Q: What are the sequences?

A: The target, a NO VEIN C-terminal domain-containing protein from Betaproteobacteria: MIALSPGIAYGCFNLLRLADEHPMPFQQLRSELPRQGGMEVGRLLEVAQELHWLRANDCGIAVLTPAGARLLGIDLDYLKLRQALLDYVETIRPPWIKNAIDGRLKVLSFSPTEVAQSLIEAELARGYENDVVHFWDRLAAIARGLRNAELGEIGREGERLTLAFERERTGREPKWRSVESNSDGYDVLSVASASDLQQLPIEVKASRMGMRGTFHLTRNEWDATELMPLHQFHLWDLSKNGSPTLAVVSRPEVGEHVSLDVGEGQWGEVVIPFATFAPLFERTVGHGARLGCADSH

The starting minibinder, of 87 residues: HDDDDDDEELEEEYKEQFEELDEEFEKIIKKNDKDEIIEELEELLAEIKKLYQEVRNKGNSSLYDLMDDIQDFYRAVEERRDILKLQ

Here is the predicted structure of the unmutated complex.
């Protein structure tokens, strides 16, 4: 994994400038840039290629990409470093970028030391100038996109597990309502039993943190359950690879943990630990095997 | 076997420290006093951050998965503290 240090970034800037001014084969570029302050040119070439700043054409000549040319065209070094950091985050998607949702202090605390140094030299670690705030807003937007994709993926995994569980339980194909419509207030529509076709709406919550995790319940989601007499929650503990476990929780059982806060006014959202329902997680999915099929890529 | 074995021993040592913090979390959240739980969760967050920094400072790529796990744990503890503060 690449950590974009100031030394690597400035080395890449020099590499791009040389390649722009003196078109040459990668092999010659490797030999013409001696160890830049001890930094090996091979590593700088790898970084520049991975960040899509530099590429080899059909003749092996090192040429700048549009991203590399735009980066090189930035006049001030600290602004060039800011753009390099954005390209780095967007390309590499380092795990620590999730902290940008919570602000720059957490990013500085939980990024590699080399990256924190780059943020400092880019004049981003302090101050409230509009361009500084805007940079951090851009990182936060990237981080929210990544978090939303991850949460969607976890949620879909739980929904697939519920579909399989309900298919086995009822012998019927349940409806995947969350794929068809997000406005229904539940994720899966099943039936009460193989012989009782009353509609059974199911809200699915999943966590890779398992018993350490929580699920969120909005007031609107809760109020919608009042119109659904058979409504259930499926809580999936995904913390152990290949061994998901399920808690089937009734509306009244969840209700014991939402109505307690009425005395403080109207609640808008409640967060409930999975561990609240720990005894109900005894029910392991019957086959225990993952439900992947050969046609998935 | 030499370098790979050293990396595995280092990872195991940090995993043991991580597991101790996880056990501490489970003890803290079983207490009855909300203010005590909040205070102890704040202390735990500082300990988790310290462990993260030690692992990060080694710079060993074999530890990156553990670093991710520690970050996820930090967020889970932080969310639990924040929920209690709102109640």
């Amino acid at each position: 994994m690449i950590a974009l240090s100031p030394g690597i970034a400035y080395g890449c800037f020099n590499l791009l400038r040389l390649a722009d001014e003196h078109p040459m084969p990668f092999q010659q570029l490797r030999s013409e840039l001696p160890r830049q302050g001890g930094m090996e040119v091979g590593r700088l070439l790898e970084v520049a290629q991975e960040l899509h700043w530099l590429r080899a054409n059909d003749c092996g000549i090192a040429v700048l990409t549009p991203a590399g040319a735009r980066l090189l065209g930035i006049d001030l070094d600290y602004l060039k470093l800011r753009q390099a950091l954005l390209d780095y985050v967007e390309t590499i998607r380092p795990p620590w970028i999730k902290n940008a949702i919570d602000g720059r202090l957490k990013v500085l605390s939980f990024s590699p030391t080399e990256v924190a140094q780059s943020l400092i030299e880019a004049e981003l670690a302090r101050g409230y100038e509009n361009d500084v705030v805007h940079f951090w807003d851009r990182l936060a937007a990237i981080a929210r996109g990544l978090r939303n994709a991850e949460l969607g993926e976890i949620g879909r995994e739980g929904e697939r597990l519920t579909l399989a569980f309900e298919r086995e339980r009822t012998g019927r194909e349940p409806k995947w309502r969350s794929v068809e419509s997000n406005s229904d207030g539940y994720d899966v529509l099943s039936v009460a039993s193989a012989s009782d076709l009353q509609q059974l709406p199911i809200e699915v919550k999943a966590s890779r943190m398992g018993m350490r995790g929580t699920f969120h319940l909005t007031r609107n989601e809760w109020d919608a359950t009042e119109l659904m007499p058979l409504h259930q929650f499926h809580l999936w503990d995904l913390s152990k690879n290949g061994s998901p476990t399920l808690a089937v929780v009734s509306r009244p059982e969840v209700g014991e943990h939402v109505s307690l806060d009425v005395g403080e006014g109207q609640w808008g959202e409640v967060v409930i630990p999975f561990a609240t329902f720990a005894p109900l997680f005894e029910r392991t999915v019957g086959h225990g095997a993952r439900l992947g099929c050969a046609d998935s890529h | 076997h030499d370098d790979d074995d050293d990396d595995e021993e280092l990872e195991e040592e940090y995993k043991e420290q991580f597991e101790e913090l996880d056990e501490e979390f489970e003890k803290i959240i079983k207490k009855n006093d909300k203010d005590e739980i909040i205070e102890e969760l704040e202390e735990l967050l500082a300990e988790i951050k310290k462990l993260y920094q030690e692992v990060r400072n080694k710079g060993n790529s074999s530890l990156y998965d553990l670093m991710d796990d520690i970050q996820d744990f930090y967020r889970a503890v932080e969310e639990r503290r924040d929920i209690l503060k709102l109640q």

Q: Where do they meet?

A: The binder's third helix runs along target residues including Pro95, Phe110, Thr214 and Val271. Its first helix meets the target's Arg212, and its second reaches Phe110 to Pro112. All structures and binding outcomes here are computed estimates, not measurements.

Q: Step one changes binder Tyr52 to Gln, Arg75 to Lys, Glu78 to Phe and Leu86 to Ile. What do the originals touch?

A: On the target, Tyr52 contacts Phe110, Arg75 bonds with Asn99 and Asp102, and Glu78 pairs with Lys106. Leu86 has no regular partner. The variant ranks worse and cannot be placed reliably. Lost aromatic and charged contacts may both contribute.

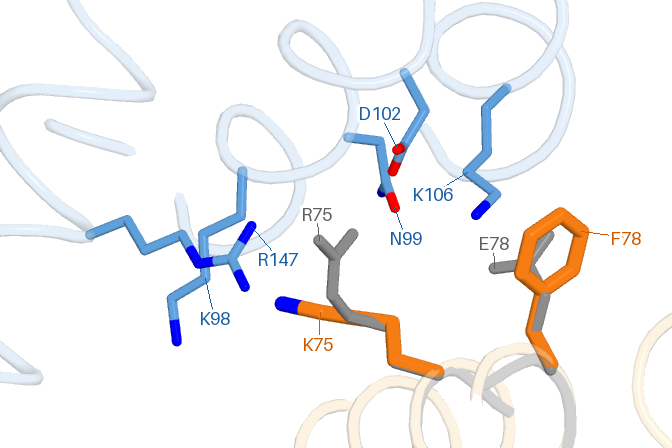
Arg75 to Lys and Glu78 to Phe, overlaid on the earlier pose near Asp102 and Lys106, with old side chains gray, new ones orange and target residues blue. Here and below, any dashes link polar atoms that lie close in one sampled model; a bond that most other predictions lack is treated as absent in the text.

Q: What about Ile83 to Phe, against the target's Val271?

A: The ranking holds level, so the start remains the working design. The ring also reaches target His257, Ile272 and Pro273, without evident benefit.

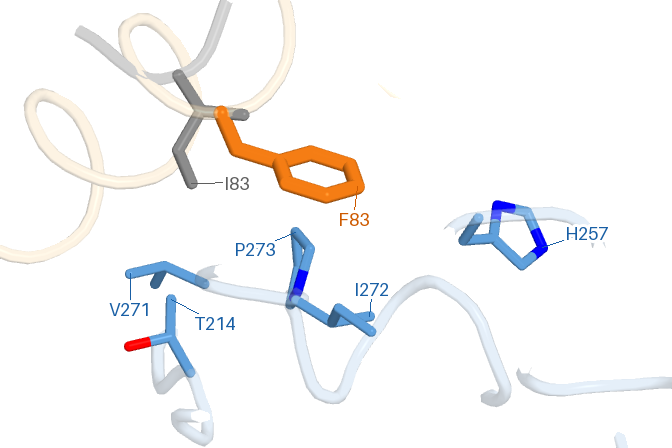
Ile83 to Phe beside target His257, Val271 and Pro273.

Q: And Asp22 to Asn, Gln53 to Leu, Gln71 to Lys and Glu79 to Asp?

A: Asp22 forms a salt bridge with target Arg212, Gln71 contacts Trp96, Asn99 and Phe110, and Glu79 hydrogen-bonds to Thr214. Gln53 lacks a consistent contact. The predicted effect is negative, with no dependable pose. Neutralizing one acid and shortening another could weaken polar contacts, though neither is isolated.

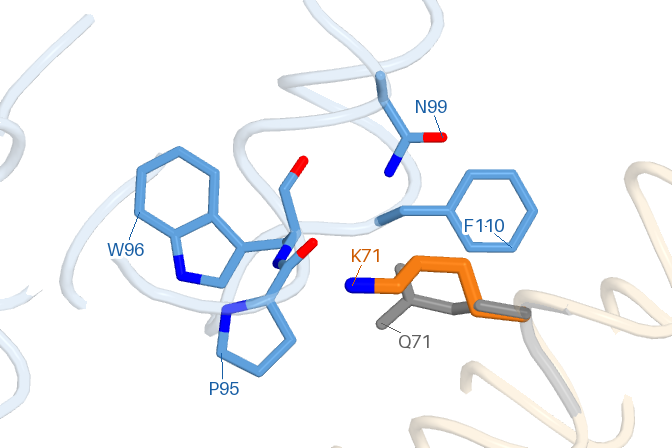
Gln71 to Lys, overlaid on the earlier pose near target Trp96, Asn99 and Phe110.

Q: Suppose Glu79 to Gly alone replaces that partner of the target's Thr214?

A: That gives a predicted loss and an uncertain placement. Glycine cannot make the side-chain hydrogen bond and may also loosen the helix.

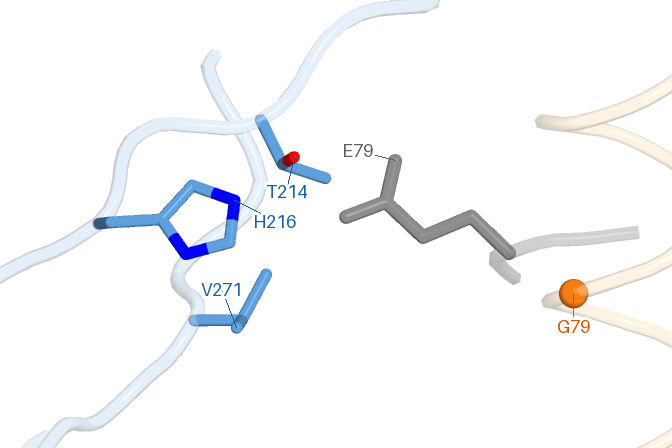
Glu79 to Gly near target Thr214, His216 and Val271.

Q: How does Phe18 to Tyr fare, where the ring grazes target Arg212?

A: The predicted effect is neutral, and it is not kept. Tyrosine finds no lasting contact, so its hydroxyl apparently adds nothing.

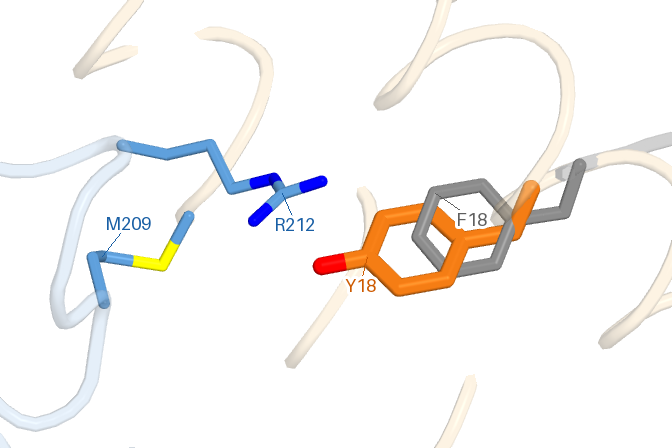
Phe18 to Tyr near target Met209 and Arg212.

Q: And Ile83 to Val, again facing target Val271?

A: It ranks about the same and is set aside. Valine retains the contact, suggesting that size matters little here. Binder Arg75 also picks up target Lys98.

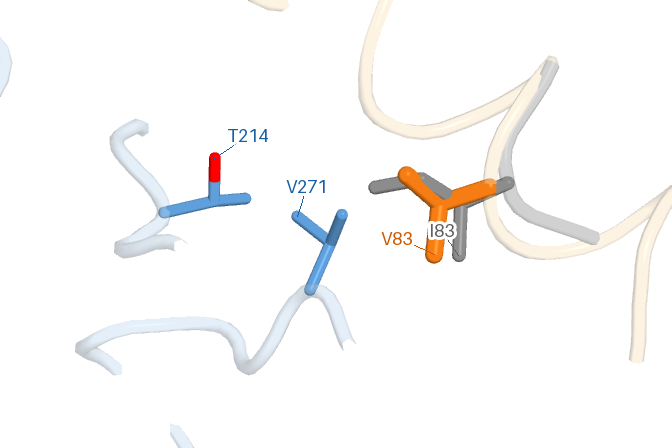
Ile83 to Val beside target Thr214 and Val271.

Q: What of Arg75 to Lys, Glu78 to Val, Glu79 to Gln and Arg80 to Ile?

A: The first three make polar contacts with target Asn99, Asp102, Lys106 and Thr214, while Arg80 rests on Pro273. Together the substitutions rank worse, leaving the pose unresolved. Disturbing so much of one helix face may be responsible.

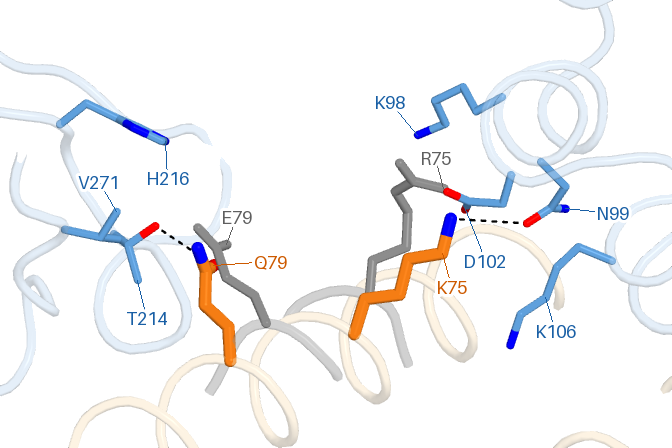
Arg75 to Lys and Glu79 to Gln near target Asp102 and Thr214.

Q: Asp68 lies against target Pro95. What does Asp68 to Tyr do?

A: It brings a predicted gain and enters the working design. The ring covers target Pro95 and Trp96, a nonpolar patch that probably suits it better than a carboxylate. Binder Tyr64 and Gln71 gain hydrogen bonds to target Glu114 and Pro95, while Arg56 loses its bond to Ser109.

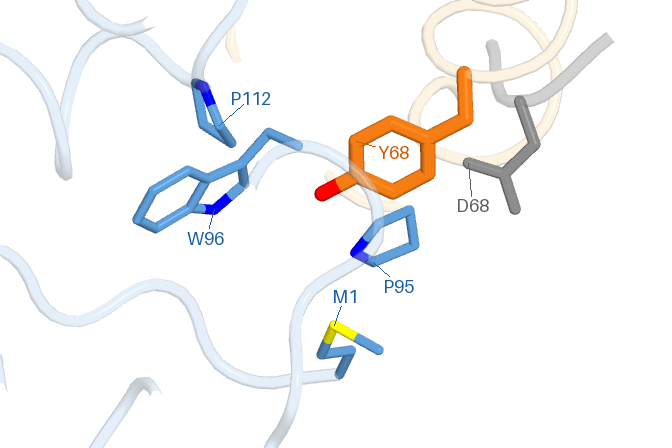
Asp68 to Tyr beside target Pro95, Trp96 and Pro112.

Q: Next come Gly59 to Asn, Ser61 to Glu, Arg80 to Tyr and Ile83 to Phe?

A: Gly59 skims target Glu114, Ser61 has no stable partner, Arg80 meets Pro273, and Ile83 meets Val271. The predicted gain is large, and all four are carried forward. Glu61 forms a salt bridge with target Arg43, Tyr80 spans Val271 and Pro273, and Phe83 covers Val270 and Val271. Asn59 remains peripheral. Charge pairing and nonpolar burial plausibly help, but Phe83 alone was neutral earlier, and no substitution can claim the credit.

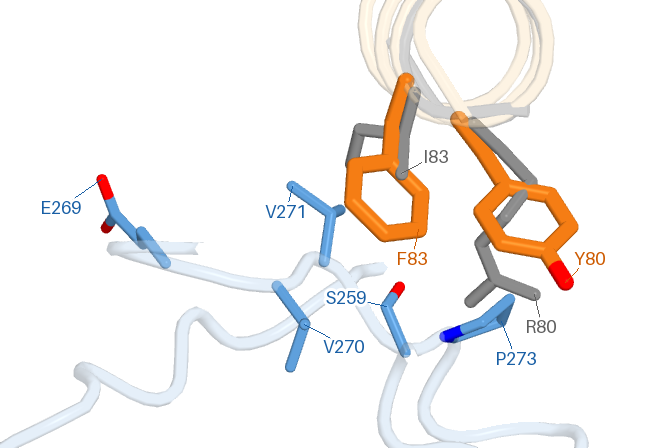
Ile83 to Phe and Arg80 to Tyr near target Val270, Val271 and Pro273, with the old binder overlaid on the new pose.

Q: What about Phe18 to Val, Phe25 to Tyr, Ala76 to Glu and Glu78 to Lys?

A: Phe18 now leans on target Arg212 and Phe25 on Pro273. Ala76 brushes Met209 and Arg212 to Thr214, and Glu78 pairs with Lys106. The variant ranks far worse, with no trustworthy pose. Glu76 may crowd the interface, and Lys78 may repel the target's Lys106.

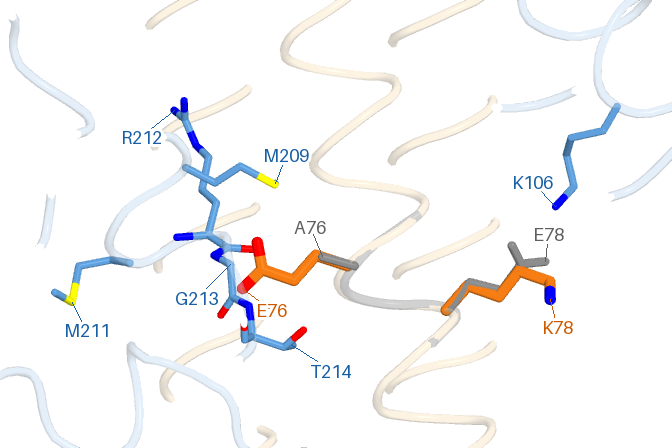
Glu78 to Lys and Ala76 to Glu, overlaid on the earlier pose near target Lys106 and Arg212.

Q: And Tyr52 to Phe, where tyrosine hydrogen-bonds to the backbone of target Phe110 and Ser111?

A: There is no clear predicted change, so Tyr52 stays. Those bonds vanish, as does binder Gln71's bond to target Pro95, but the ring still meets Phe110. The hydroxyl seems dispensable.

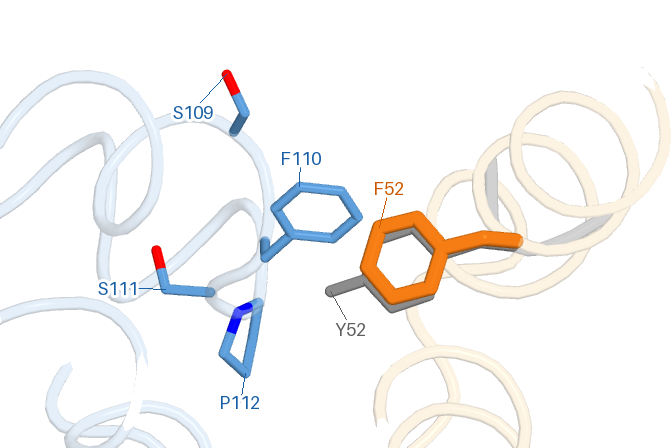
Tyr52 to Phe beside target Phe110 and Ser111.

Q: How about Arg75 to Lys, Glu79 to Gln, Tyr80 to Thr and Phe83 to Tyr?

A: Arg75 engages target Lys98, Asn99 and Asp102, Glu79 bonds to Thr214 and His216, and the rings cover Val270, Val271 and Pro273. A large predicted loss follows, with no reliable placement. Losing Glu79's charge or Tyr80's ring could contribute.

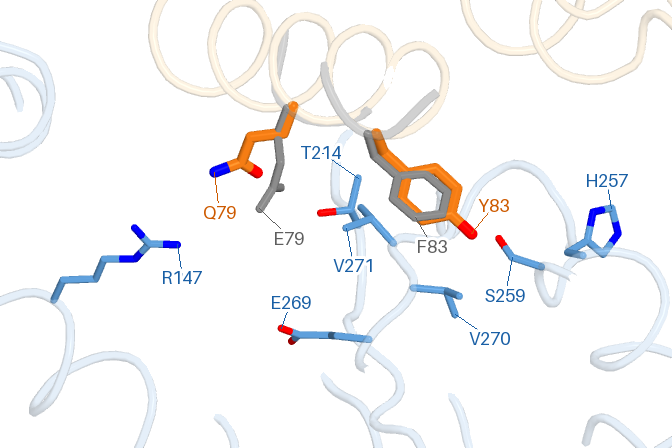
Phe83 to Tyr and Glu79 to Gln, overlaid on the earlier pose near target Thr214 and Val271.

Q: And Tyr52 to Phe, Asp69 to Glu, Gln71 to Ala and Arg75 to Phe?

A: Tyr52 contacts target Phe110 and Ser111, Asp69 has no regular partner, and Gln71 touches Pro95, Asn99 and Phe110. Arg75 pairs with Asp102 but sits near the like-charged Lys106. The predicted effect is positive, and all four join the working design. Phe75 lies against target Asn99, Lys106 and Phe110. Phe52 keeps its ring contact, Ala71 only grazes Phe110, and Glu69 stays free. Nonpolar packing and reduced repulsion may outweigh the lost polar bonds, including binder Glu78's salt bridge, though the contributions cannot be separated.

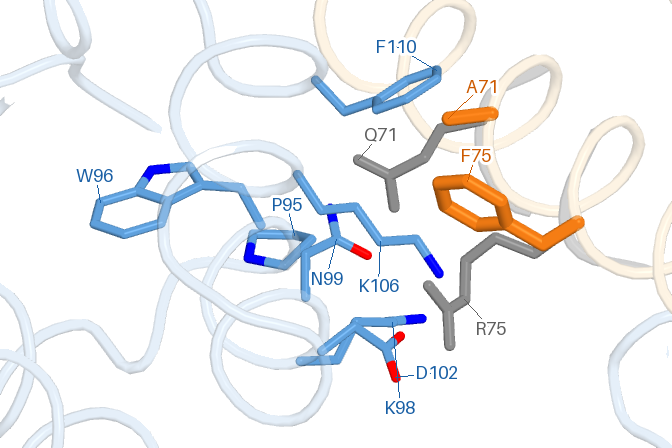
Arg75 to Phe and Gln71 to Ala near target Asn99, Lys106 and Phe110.

Q: What does Phe83 to His do, over target Val270 and Val271?

A: The ranking is essentially unchanged, and Phe83 stays. Histidine keeps both contacts and hydrogen-bonds to the backbone of target Glu269 and Val271, perhaps only offsetting the cost of burying a polar ring.

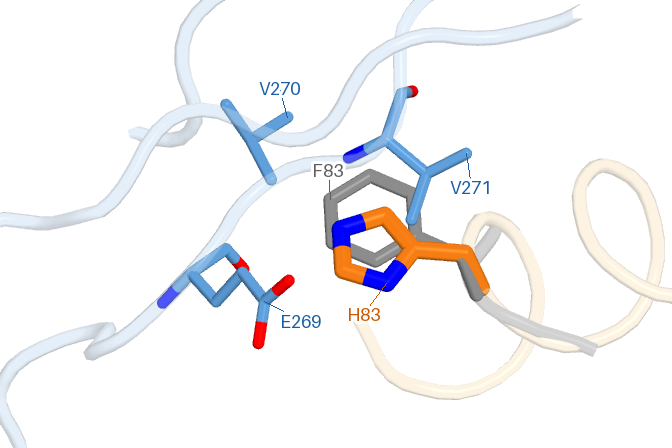
Phe83 to His beside target Glu269, Val270 and Val271.

Q: Which design ranks best overall?

A: The one combining the substitutions of steps eight, nine and thirteen, which ranks far better than the start and has a confidently predicted interface: HDDDDDDEELEEEYKEQFEELDEEFEKIIKKNDKDEIIEELEELLAEIKKLFQEVRNKNNESLYDLMYEIADFYFAVEEYRDFLKLQ

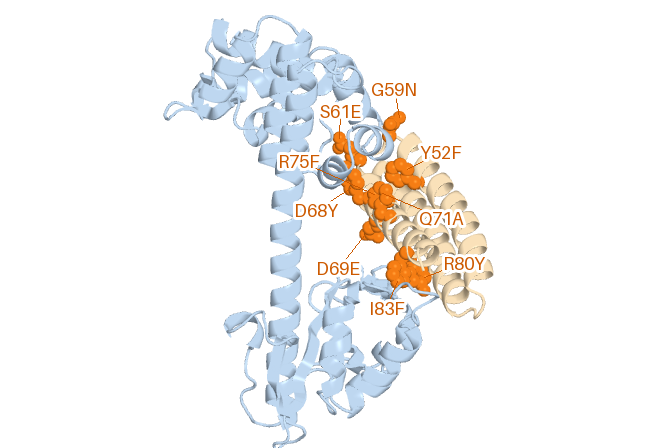
The final complex, with the target pale blue, the binder pale orange and side chains that differ from the start as orange spheres.

Q: What does this target want from a binder?

A: The predictions favor aromatic rings at binder position 68 over target Pro95 and Trp96, at 52 and 75 around Phe110, and at 80 against Pro273. Of these, only Tyr68 shows a gain on its own. Acidic side chains complete the modelled interface: Asp22 with target Arg212, Glu61 with Arg43, Asp72 with Lys98, and Glu79 with His216. Position 83 tolerates varied side chains that reach the target's Val271.

The clearest thing to avoid is glycine at 79. Other replacements there, lysine at 75 or 78, and glutamate at 76 appear only in combinations that rank worse, so they warrant caution rather than individual blame.